Engineer: The target is an archaeal DUF4332 domain-containing protein: MSREPREKSPPQVKKRRTYTSLDQDVETIEGIGPAYGSKLRSSGVRVVDDLLRAGSTRRKRRILANEVDVAPSTMLKWVTRADFFRIKGIGAQYSSLLESAGVTTVTDLSSRNPKNLHASLKAINKKKNLVRRIPPYKTVKRWIESADTLSHIIEY

The starting binder is a nanobody, numbered sequentially rather than by an antibody scheme: EVQLVESGGGLVQPGGSLRLSCAASGRTSGIDIMAWFRQAPGQEREFVAGINESGDRILYADSVRGRFTNSRDNSKNTLYLQMNSLRAEDTAVYYCAADKFGIINRARVLGVLDYWGQGTLVTVSS

Predicted starting complex, target first:
Amino acid sequence: MSREPREKSPPQVKKRRTYTSLDQDVETIEGIGPAYGSKLRSSGVRVVDDLLRAGSTRRKRRILANEVDVAPSTMLKWVTRADFFRIKGIGAQYSSLLESAGVTTVTDLSSRNPKNLHASLKAINKKKNLVRRIPPYKTVKRWIESADTLSHIIEY
Amino acid sequence: EVQLVESGGGLVQPGGSLRLSCAASGRTSGIDIMAWFRQAPGQEREFVAGINESGDRILYADSVRGRFTNSRDNSKNTLYLQMNSLRAEDTAVYYCAADKFGIINRARVLGVLDYWGQGTLVTVSS
């Protein structure tokens, strides 16, 4: 018999994690539609944070990719997109904007020059109209600083 | 590298109690979950209990709920399993497992974790 094990207690009165994009449904990740979302939920992966953790190593990604019937390279793309959600203010739209500007990983973001990246995001969005409002320079600088402080979760 | 060492296994009578320990050493920073699994002879390894870093989420297999208590002392990097009201079907090698950036429910469903101990034998026999 398979039943969901009972949780010990709600976390509301303990060390509280700040609400982030990581709490969003995994289908928020570009390329993950309802069919893949259903398979991921069956594998215990419901929110963006679950995907990031379940796909953190090459071995884990191969196993998860097999379960949901995608190539390991596709799973790596999904996990890499999920990794951006660790940065406050970055969700599906802004991660897509960053990707279009050639910034595909958090590590790559941390190495970028804020002025150059901000200009690139403006130019890309003017051309592709990916977001309603481009992030201000101050926000881009904060993203780069945040990316530099984040621990490396993903083994590529 | 994370090393996991189980202890506390042994022979116990039905209805008895036993406490297992699992000491984690090495690069233990970032261990998100720890769990107990067990494997009886001729059986597949099965999930027993899992606990997250803070200890506020604990999951148990249905077969042990109410009899086993999983707990974690982060200051000692040690996982404990208090086993009460033991039954013959609890006889197994018990394994400690740990995962960085893991998910307890996924560990329960799939049994995929990064680090495993060598196991400690628990025998429940009259």
């Amino acid at each position: 018999m398979s039943r969901e094990p009972r949780e010990k207690s709600p976390p509301q009165v303990k060390k509280r994690r700040t609400y982030t994009s990581l709490d969003q449904d995994v289908e928020t990740i570009e390329g993950i539609g309802p069919a893949y979302g259903s398979k991921l939920r069956s594998s215990g992966v419901r929110v963006v944070d679950d995907l990031l953790r379940a796909g953190s190593t090459r071995r884990k990604r191969r196993i998860l990719a097999n379960e949901v019937d995608v190539a390991p390279s596709t799973m790596l793309k999904w996990v890499t997109r999920a990794d951006f959600f660790r940065i406050k203010g970055i969700g599906a739209q802004y991660s897509s904007l960053l990707e279009s500007a050639g910034v595909t990983t958090v590590t790559d973001l941390s190495s970028r020059n804020p002025k150059n990246l901000h200009a690139s995001l403006k130019a890309i969005n003017k051309k592709k109209n990916l977001v309603r409002r481009i992030p201000p320079y101050k926000t881009v600088k904060r993203w780069i600083e945040s990316a530099d402080t984040l621990s490396h979760i993903i083994e590529y | 590298e994370v090393q996991l060492v189980e202890s506390g296994g042994g022979l116990v009578q039905p209805g008895g109690s036993l406490r297992l320990s699992c000491a984690a050493s090495g690069r233990t920073s970032g261990i998100d979950i720890m769990a107990w699994f067990r494997q009886a002879p001729g059986q597949e390894r099965e999930f027993v209990a899992g606990i997250n870093e803070s200890g506020d989420r604990i999951l148990y297999a249905d077969s042990v709920r109410g009899r086993f208590t999983n707990s974690r002392d982060n200051s000692k990097n040690t996982l404990y399993l208090q086993m009460n009201s033991l039954r013959a079907e609890d006889t197994a090698v018990y394994y400690c497992a740990a995962d960085k950036f893991g998910i307890i429910n996924r560990a329960r469903v799939l049994g995929v974790l990064d680090y495993w101990g060598q196991g400690t034998l628990v025998t429940v026999s009259s």

Analyst: All structures and binding outcomes here are computed predictions, not measurements.

Engineer: The first step is I103F, in the binder's CDR3. What happens?

Analyst: It is predicted to strengthen binding. Ile103 rests against the target's Asp50, Arg53 and Ala54, and the larger Phe103 keeps those contacts while reaching Gly44. The binder also shifts: its Phe101 meets target Leu52, and the backbones of its Gly102 and Gly111 form hydrogen bonds with target Arg53 and Arg59, respectively. The benefit may therefore come from how the whole loop settles. This design becomes the incumbent, the best so far and the basis for the next substitution.

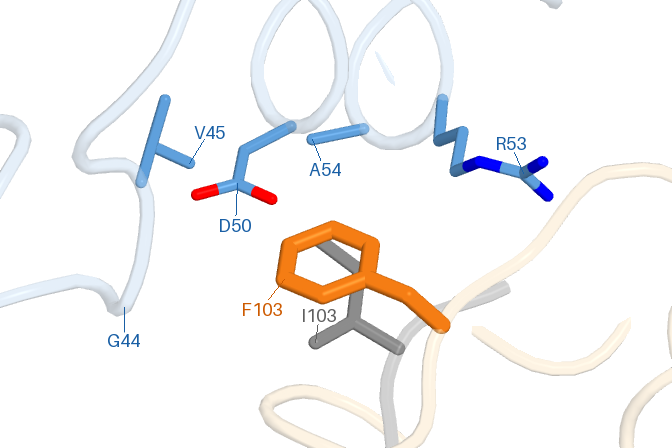
I103F is shown with the old side chain in gray, the new one in orange, and target Gly44, Asp50, Arg53 and Ala54 in blue. Throughout, dashed lines are the polar contacts of just the one model drawn; only those that persist from model to model count as bonds in the text.

Engineer: What about F103S at the same position?

Analyst: Predicted binding is far weaker. The ring's contacts with target Gly44, Asp50, Arg53 and Ala54 give way to a complex with no reliable arrangement. Serine is probably too small and polar to cover that patch. Phe103 stays.

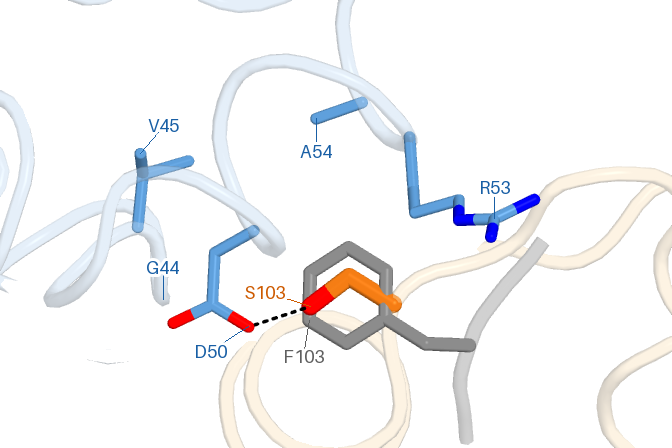
F103S is shown beside target Gly44, Asp50, Arg53 and Ala54.

Engineer: How does R108N, further along CDR3, fare?

Analyst: It is predicted to be very damaging, so the incumbent stands. Arg108 has no consistent partner on the target, yet with asparagine the binder cannot be placed with confidence. The contacts do not explain this.

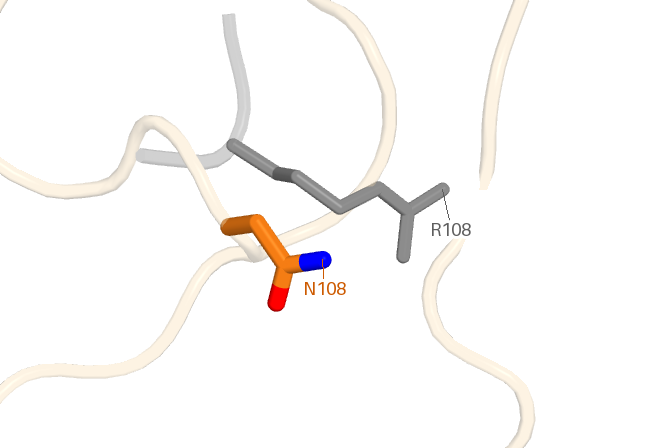
R108N is laid onto the earlier design's pose, with no target residue near enough to draw.

Engineer: And G102E, also in CDR3?

Analyst: That variant is predicted to bind much more weakly. Gly102 uses its backbone to hydrogen-bond with target Arg53, while the glutamate version has no dependable binding mode. An acid might seem a natural partner for arginine, but the loop may need glycine's small size or unusual backbone freedom. Gly102 is kept.

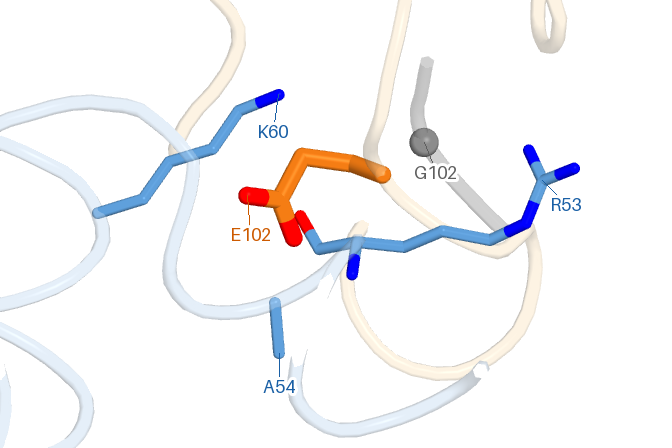
G102E is overlaid on the earlier pose, near target Arg53, Ala54 and Lys60.

Engineer: What does histidine do there, in G102H?

Analyst: It too is predicted to weaken binding greatly, and is dropped. The arrangement that offers a backbone hydrogen bond to target Arg53 becomes uncertain. Two chemically different side chains give the same result, which suggests a problem of space or loop shape more than charge.

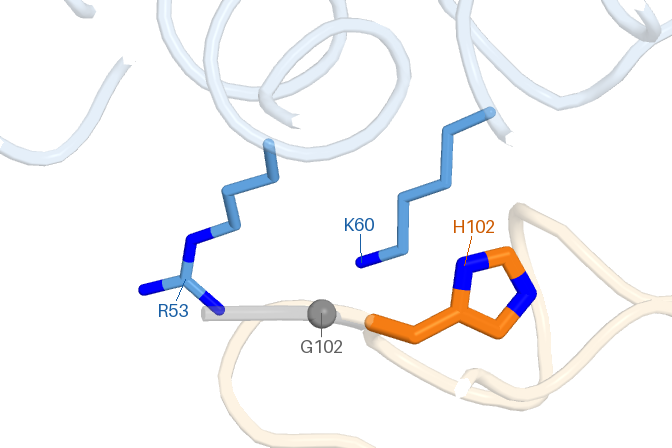
G102H appears with target Arg53 and Lys60.

Engineer: What comes of F101Y, one position earlier?

Analyst: Predicted binding is much weaker. Phe101 lies against target Leu52, Arg53, Ser56 and Ile153, and with tyrosine no convincing complex emerges. The only addition is a hydroxyl, which may lack room or a hydrogen-bond partner on this partly hydrophobic surface. Phe101 remains.

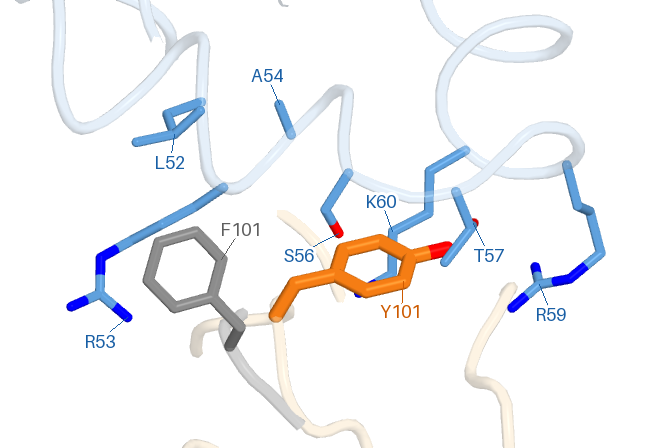
F101Y is superimposed on the earlier pose, among target residues including Leu52, Arg53, Ser56 and Lys60.

Engineer: And F101N?

Analyst: It is predicted to be severely damaging and is set aside. A short polar amide replaces the ring that covers target Leu52 and Ile153, and the binder's position is left unresolved. Loss of nonpolar packing is the likely cause.

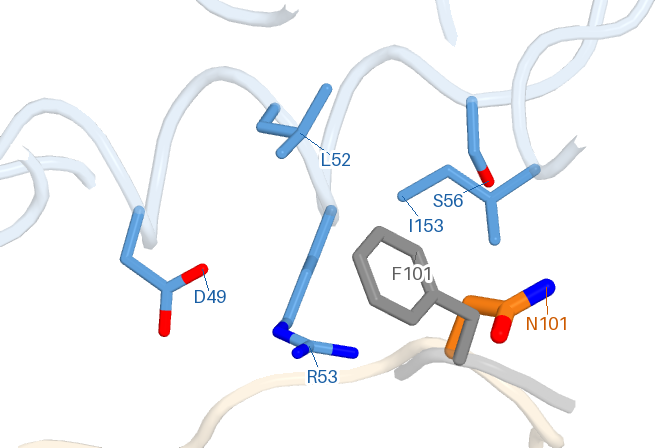
F101N is drawn with target Leu52, Arg53, Ser56 and Ile153.

Engineer: The next step is N105S, in CDR3. How does it compare?

Analyst: The variant is predicted to bind far more weakly than the incumbent. Asn105 makes a hydrogen bond to the backbone of target Gly44, in a loop, whereas the serine variant yields no trustworthy placement. Serine can form hydrogen bonds too, but may be too short to serve here. Asn105 is retained.

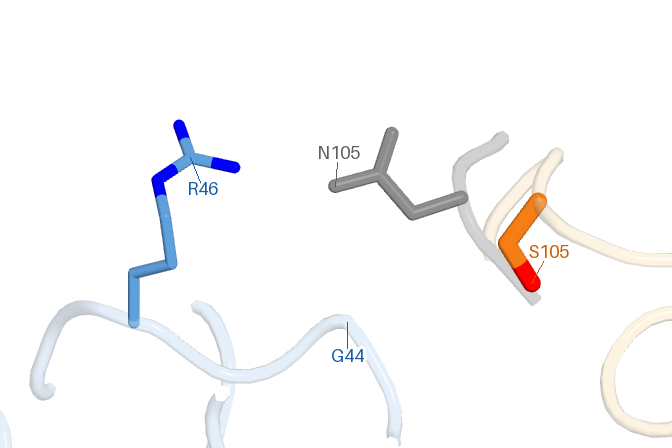
N105S is laid onto the earlier pose beside target Gly44 and Arg46.

Engineer: What about L113V, toward the end of CDR3?

Analyst: It is predicted to weaken binding sharply, so Leu113 stays. Its backbone hydrogen-bonds to target Arg59, and with valine the complex is poorly defined. Valine branches right next to the main chain and favors different backbone angles, so it could disturb even a contact that uses no side-chain atoms of its own.

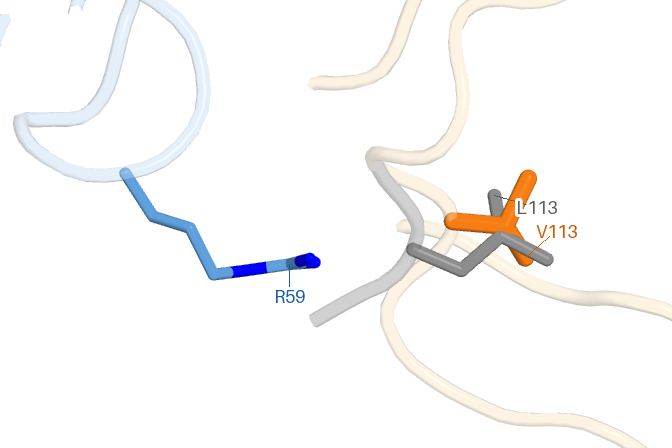
L113V is shown next to target Arg59.

Engineer: Moving to CDR2, what does I58H do?

Analyst: It is predicted to be advantageous. Neither Ile58 nor His58 holds a persistent contact with the target, so the interface offers no direct explanation. The incumbent now carries I58H/I103F.

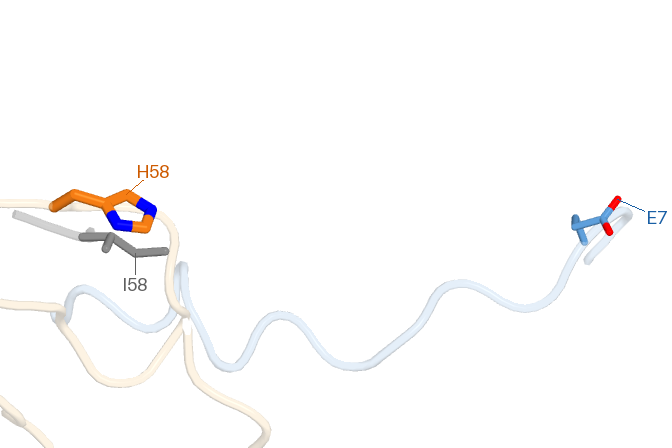
I58H is shown with target Glu7.

Engineer: On that background, what does F103I give?

Analyst: Predicted binding is far weaker. The restored Ile103 still touches target Asp50, Arg53 and Ala54, but no longer Gly44. The binder moves, and its Phe101 comes away from target Leu52, Arg53 and Ser56. A new salt bridge from binder Asp114 to target Lys60 apparently cannot compensate. As in the first step, position 103 seems to influence how Phe101 sits. The incumbent keeps Phe103.

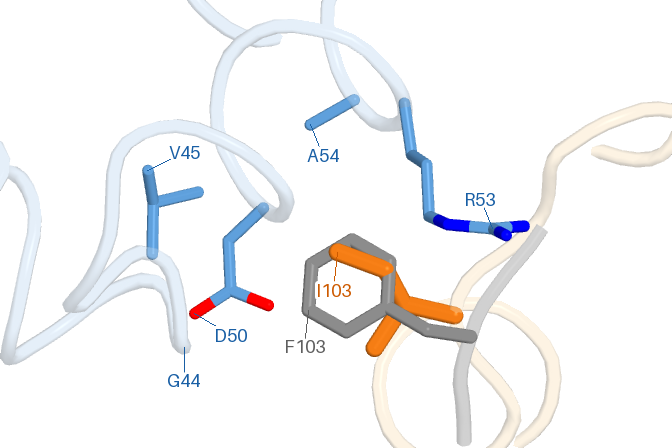
F103I appears against target Gly44, Asp50, Arg53 and Ala54.

Engineer: How does L110F, in CDR3, turn out?

Analyst: It is predicted to be highly damaging. Leu110 only grazes target Ile63, and with phenylalanine there is no reliable bound structure. A light contact need not mean spare room, and the rigid ring may crowd the target or its own loop. Leu110 is kept.

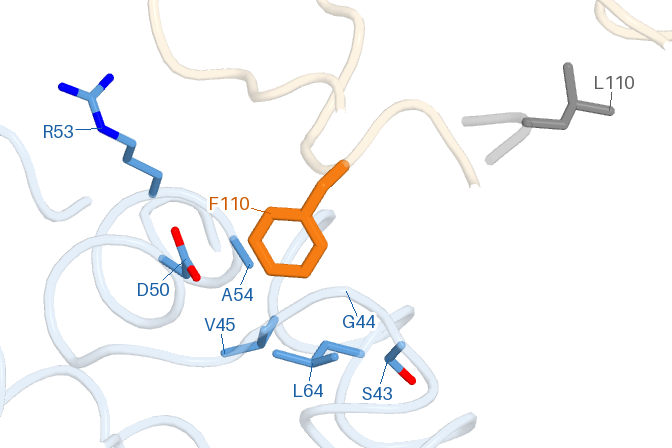
L110F is overlaid on the earlier pose, with target residues including Ser43, Val45, Ala54 and Leu64.

Engineer: And S54R, in CDR2?

Analyst: It is predicted to be tolerated, with binding about the same. Ser54 brushes target Lys14, and Arg54 finds no lasting partner, so this position seems to contribute little. Without a gain, the substitution is not carried forward.

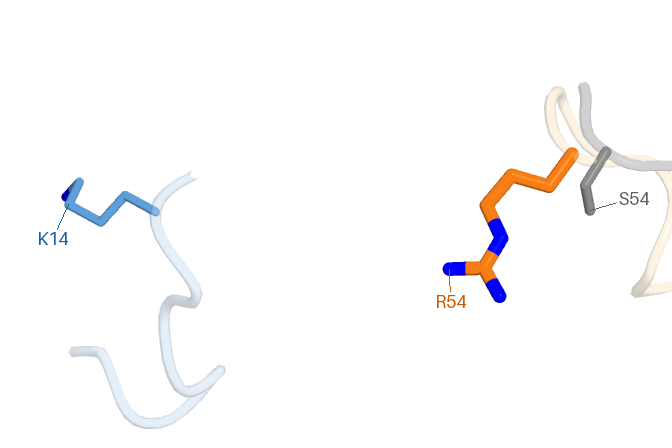
S54R is drawn near target Lys14.

Engineer: Back in CDR3, what is the result of F101Q?

Analyst: The variant is predicted to bind much more weakly and is discarded. Phenylalanine's contacts with target Leu52, Arg53, Ser56 and Ile153 give way to an uncertain placement. Glutamine is longer than asparagine, but the extra reach seems no substitute for a flat, nonpolar face.

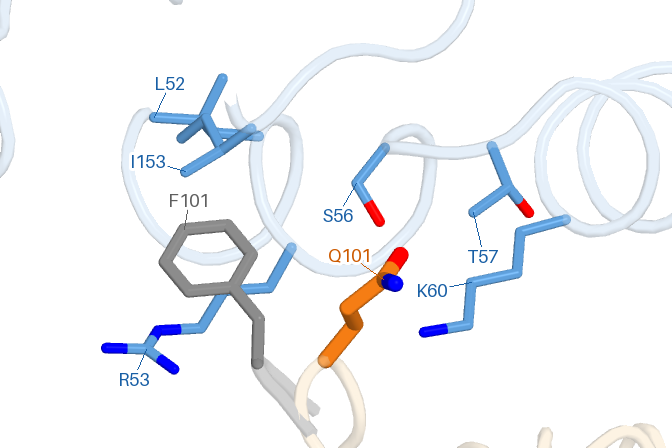
F101Q is superimposed on the earlier pose beside target Leu52, Arg53, Ser56 and Ile153.

Engineer: What about F103L?

Analyst: This design is predicted to bind more tightly. Leu103 keeps the contacts with target Asp50 and Arg53 while giving up Gly44 and Ala54, so wider coverage cannot be the reason. Shape may be: leucine is hydrophobic, unlike serine, and like phenylalanine it branches one carbon further from the backbone than isoleucine does. The incumbent becomes I58H/I103L.

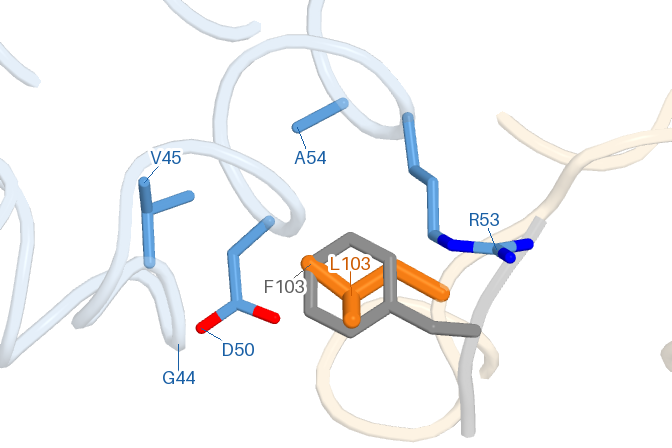
F103L is shown among target Gly44, Asp50, Arg53 and Ala54.

Engineer: With Leu103 in place, how does F101H do?

Analyst: It is predicted to weaken binding. His101 still lies against target Ile153 and makes a backbone hydrogen bond to Ser56, but loses the packing against Leu52, Arg53 and Ser56. As the binder shifts, its Leu103 reaches target Ala54, its Val112 meets Arg59 and its Asp114 pairs with Lys60. Meanwhile, binder Gly102 and Gly111 lose their backbone hydrogen bonds, and Asn105 stops resting on target Gly44. A smaller, more polar ring appears to fill phenylalanine's role only partly, and Phe101 stays.

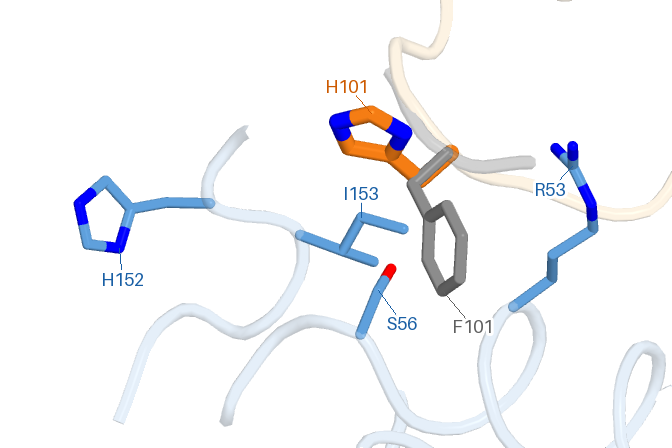
F101H is shown with the old binder laid onto the new pose, near target Arg53, Ser56, His152 and Ile153.

Engineer: What happens with R106H, in CDR3?

Analyst: Predicted binding is much weaker. Arg106 forms both a hydrogen bond to the backbone of target Ser43 and a salt bridge with Glu67. His106 instead touches target Leu64 and makes an ordinary hydrogen bond to Glu67. Being shorter and mostly uncharged, histidine probably cannot engage this acidic spot as well. The incumbent is unchanged.

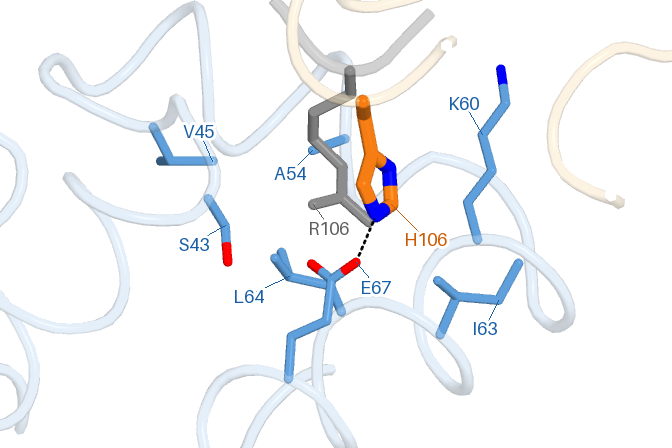
R106H appears with target residues including Ser43, Ile63, Leu64 and Glu67.

Engineer: And R108A, in the same loop?

Analyst: It is predicted to strengthen binding and joins the incumbent. Neither Arg108 nor Ala108 has a stable target contact, but the binder repositions. Its Arg57, in CDR2, gains a salt bridge with target Asp50 and a hydrogen bond to the Gly44 backbone, though it also nears the like-charged Arg46. Binder Gly102 and Arg106 lose their hydrogen bonds to target Arg53 and Ser43, and binder Asn105 loses its packing against Gly44. Since asparagine at 108 is predicted to be very damaging, removing the charge cannot be the whole story. Alanine may favor a loop shape that asparagine does not.

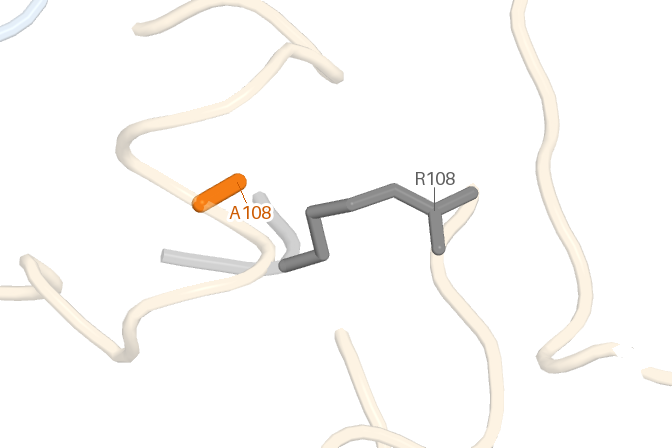
R108A is shown with the old binder laid onto the new pose and no target residue close enough to draw.

Engineer: Which design is best overall?

Analyst: The one carrying I58H/I103L/R108A, which is predicted to bind far more tightly than the start and has a confidently modelled interface. Its sequence is: EVQLVESGGGLVQPGGSLRLSCAASGRTSGIDIMAWFRQAPGQEREFVAGINESGDRHLYADSVRGRFTNSRDNSKNTLYLQMNSLRAEDTAVYYCAADKFGLINRAAVLGVLDYWGQGTLVTVSS

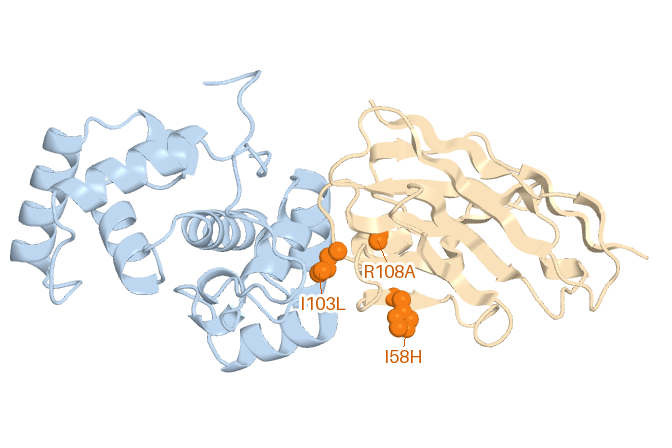
The whole final complex has the target in pale blue, the binder in pale orange and the side chains that differ from the start as orange spheres.

Engineer: So what does this target want from a binder?

Analyst: The predictions favor a CDR3 that lays well-fitted hydrophobic side chains across the target's helices. Binder position 101 prefers phenylalanine, against target Leu52, Arg53, Ser56 and Ile153, over every more polar replacement tried. Position 103, against target Asp50, Arg53 and Ala54, does best with leucine, followed by phenylalanine. Binder Ala107 and Leu110 cover target Ile63, and Val112 lies along target Arg59 and Lys60, whose long carbon chains offer a packing surface despite their charged tips.

Charged pairs surround that core in the final model: binder Asp32 with target Arg53, binder Asp99 with target Lys60, and binder Arg57 with target Asp50. Arginine is favored over histidine at 106, where it ends up lying against target Ile63 and Glu67. The binder's His58 and Ala108 are favored without steady contacts of their own.

The predictions argue against serine or isoleucine at 103, glutamate or histidine in place of Gly102, and asparagine at 108. They also disfavor the seemingly mild F101Y, N105S, L110F and L113V, which suggests that preserving the shape of CDR3 matters as much as matching its chemistry to the target.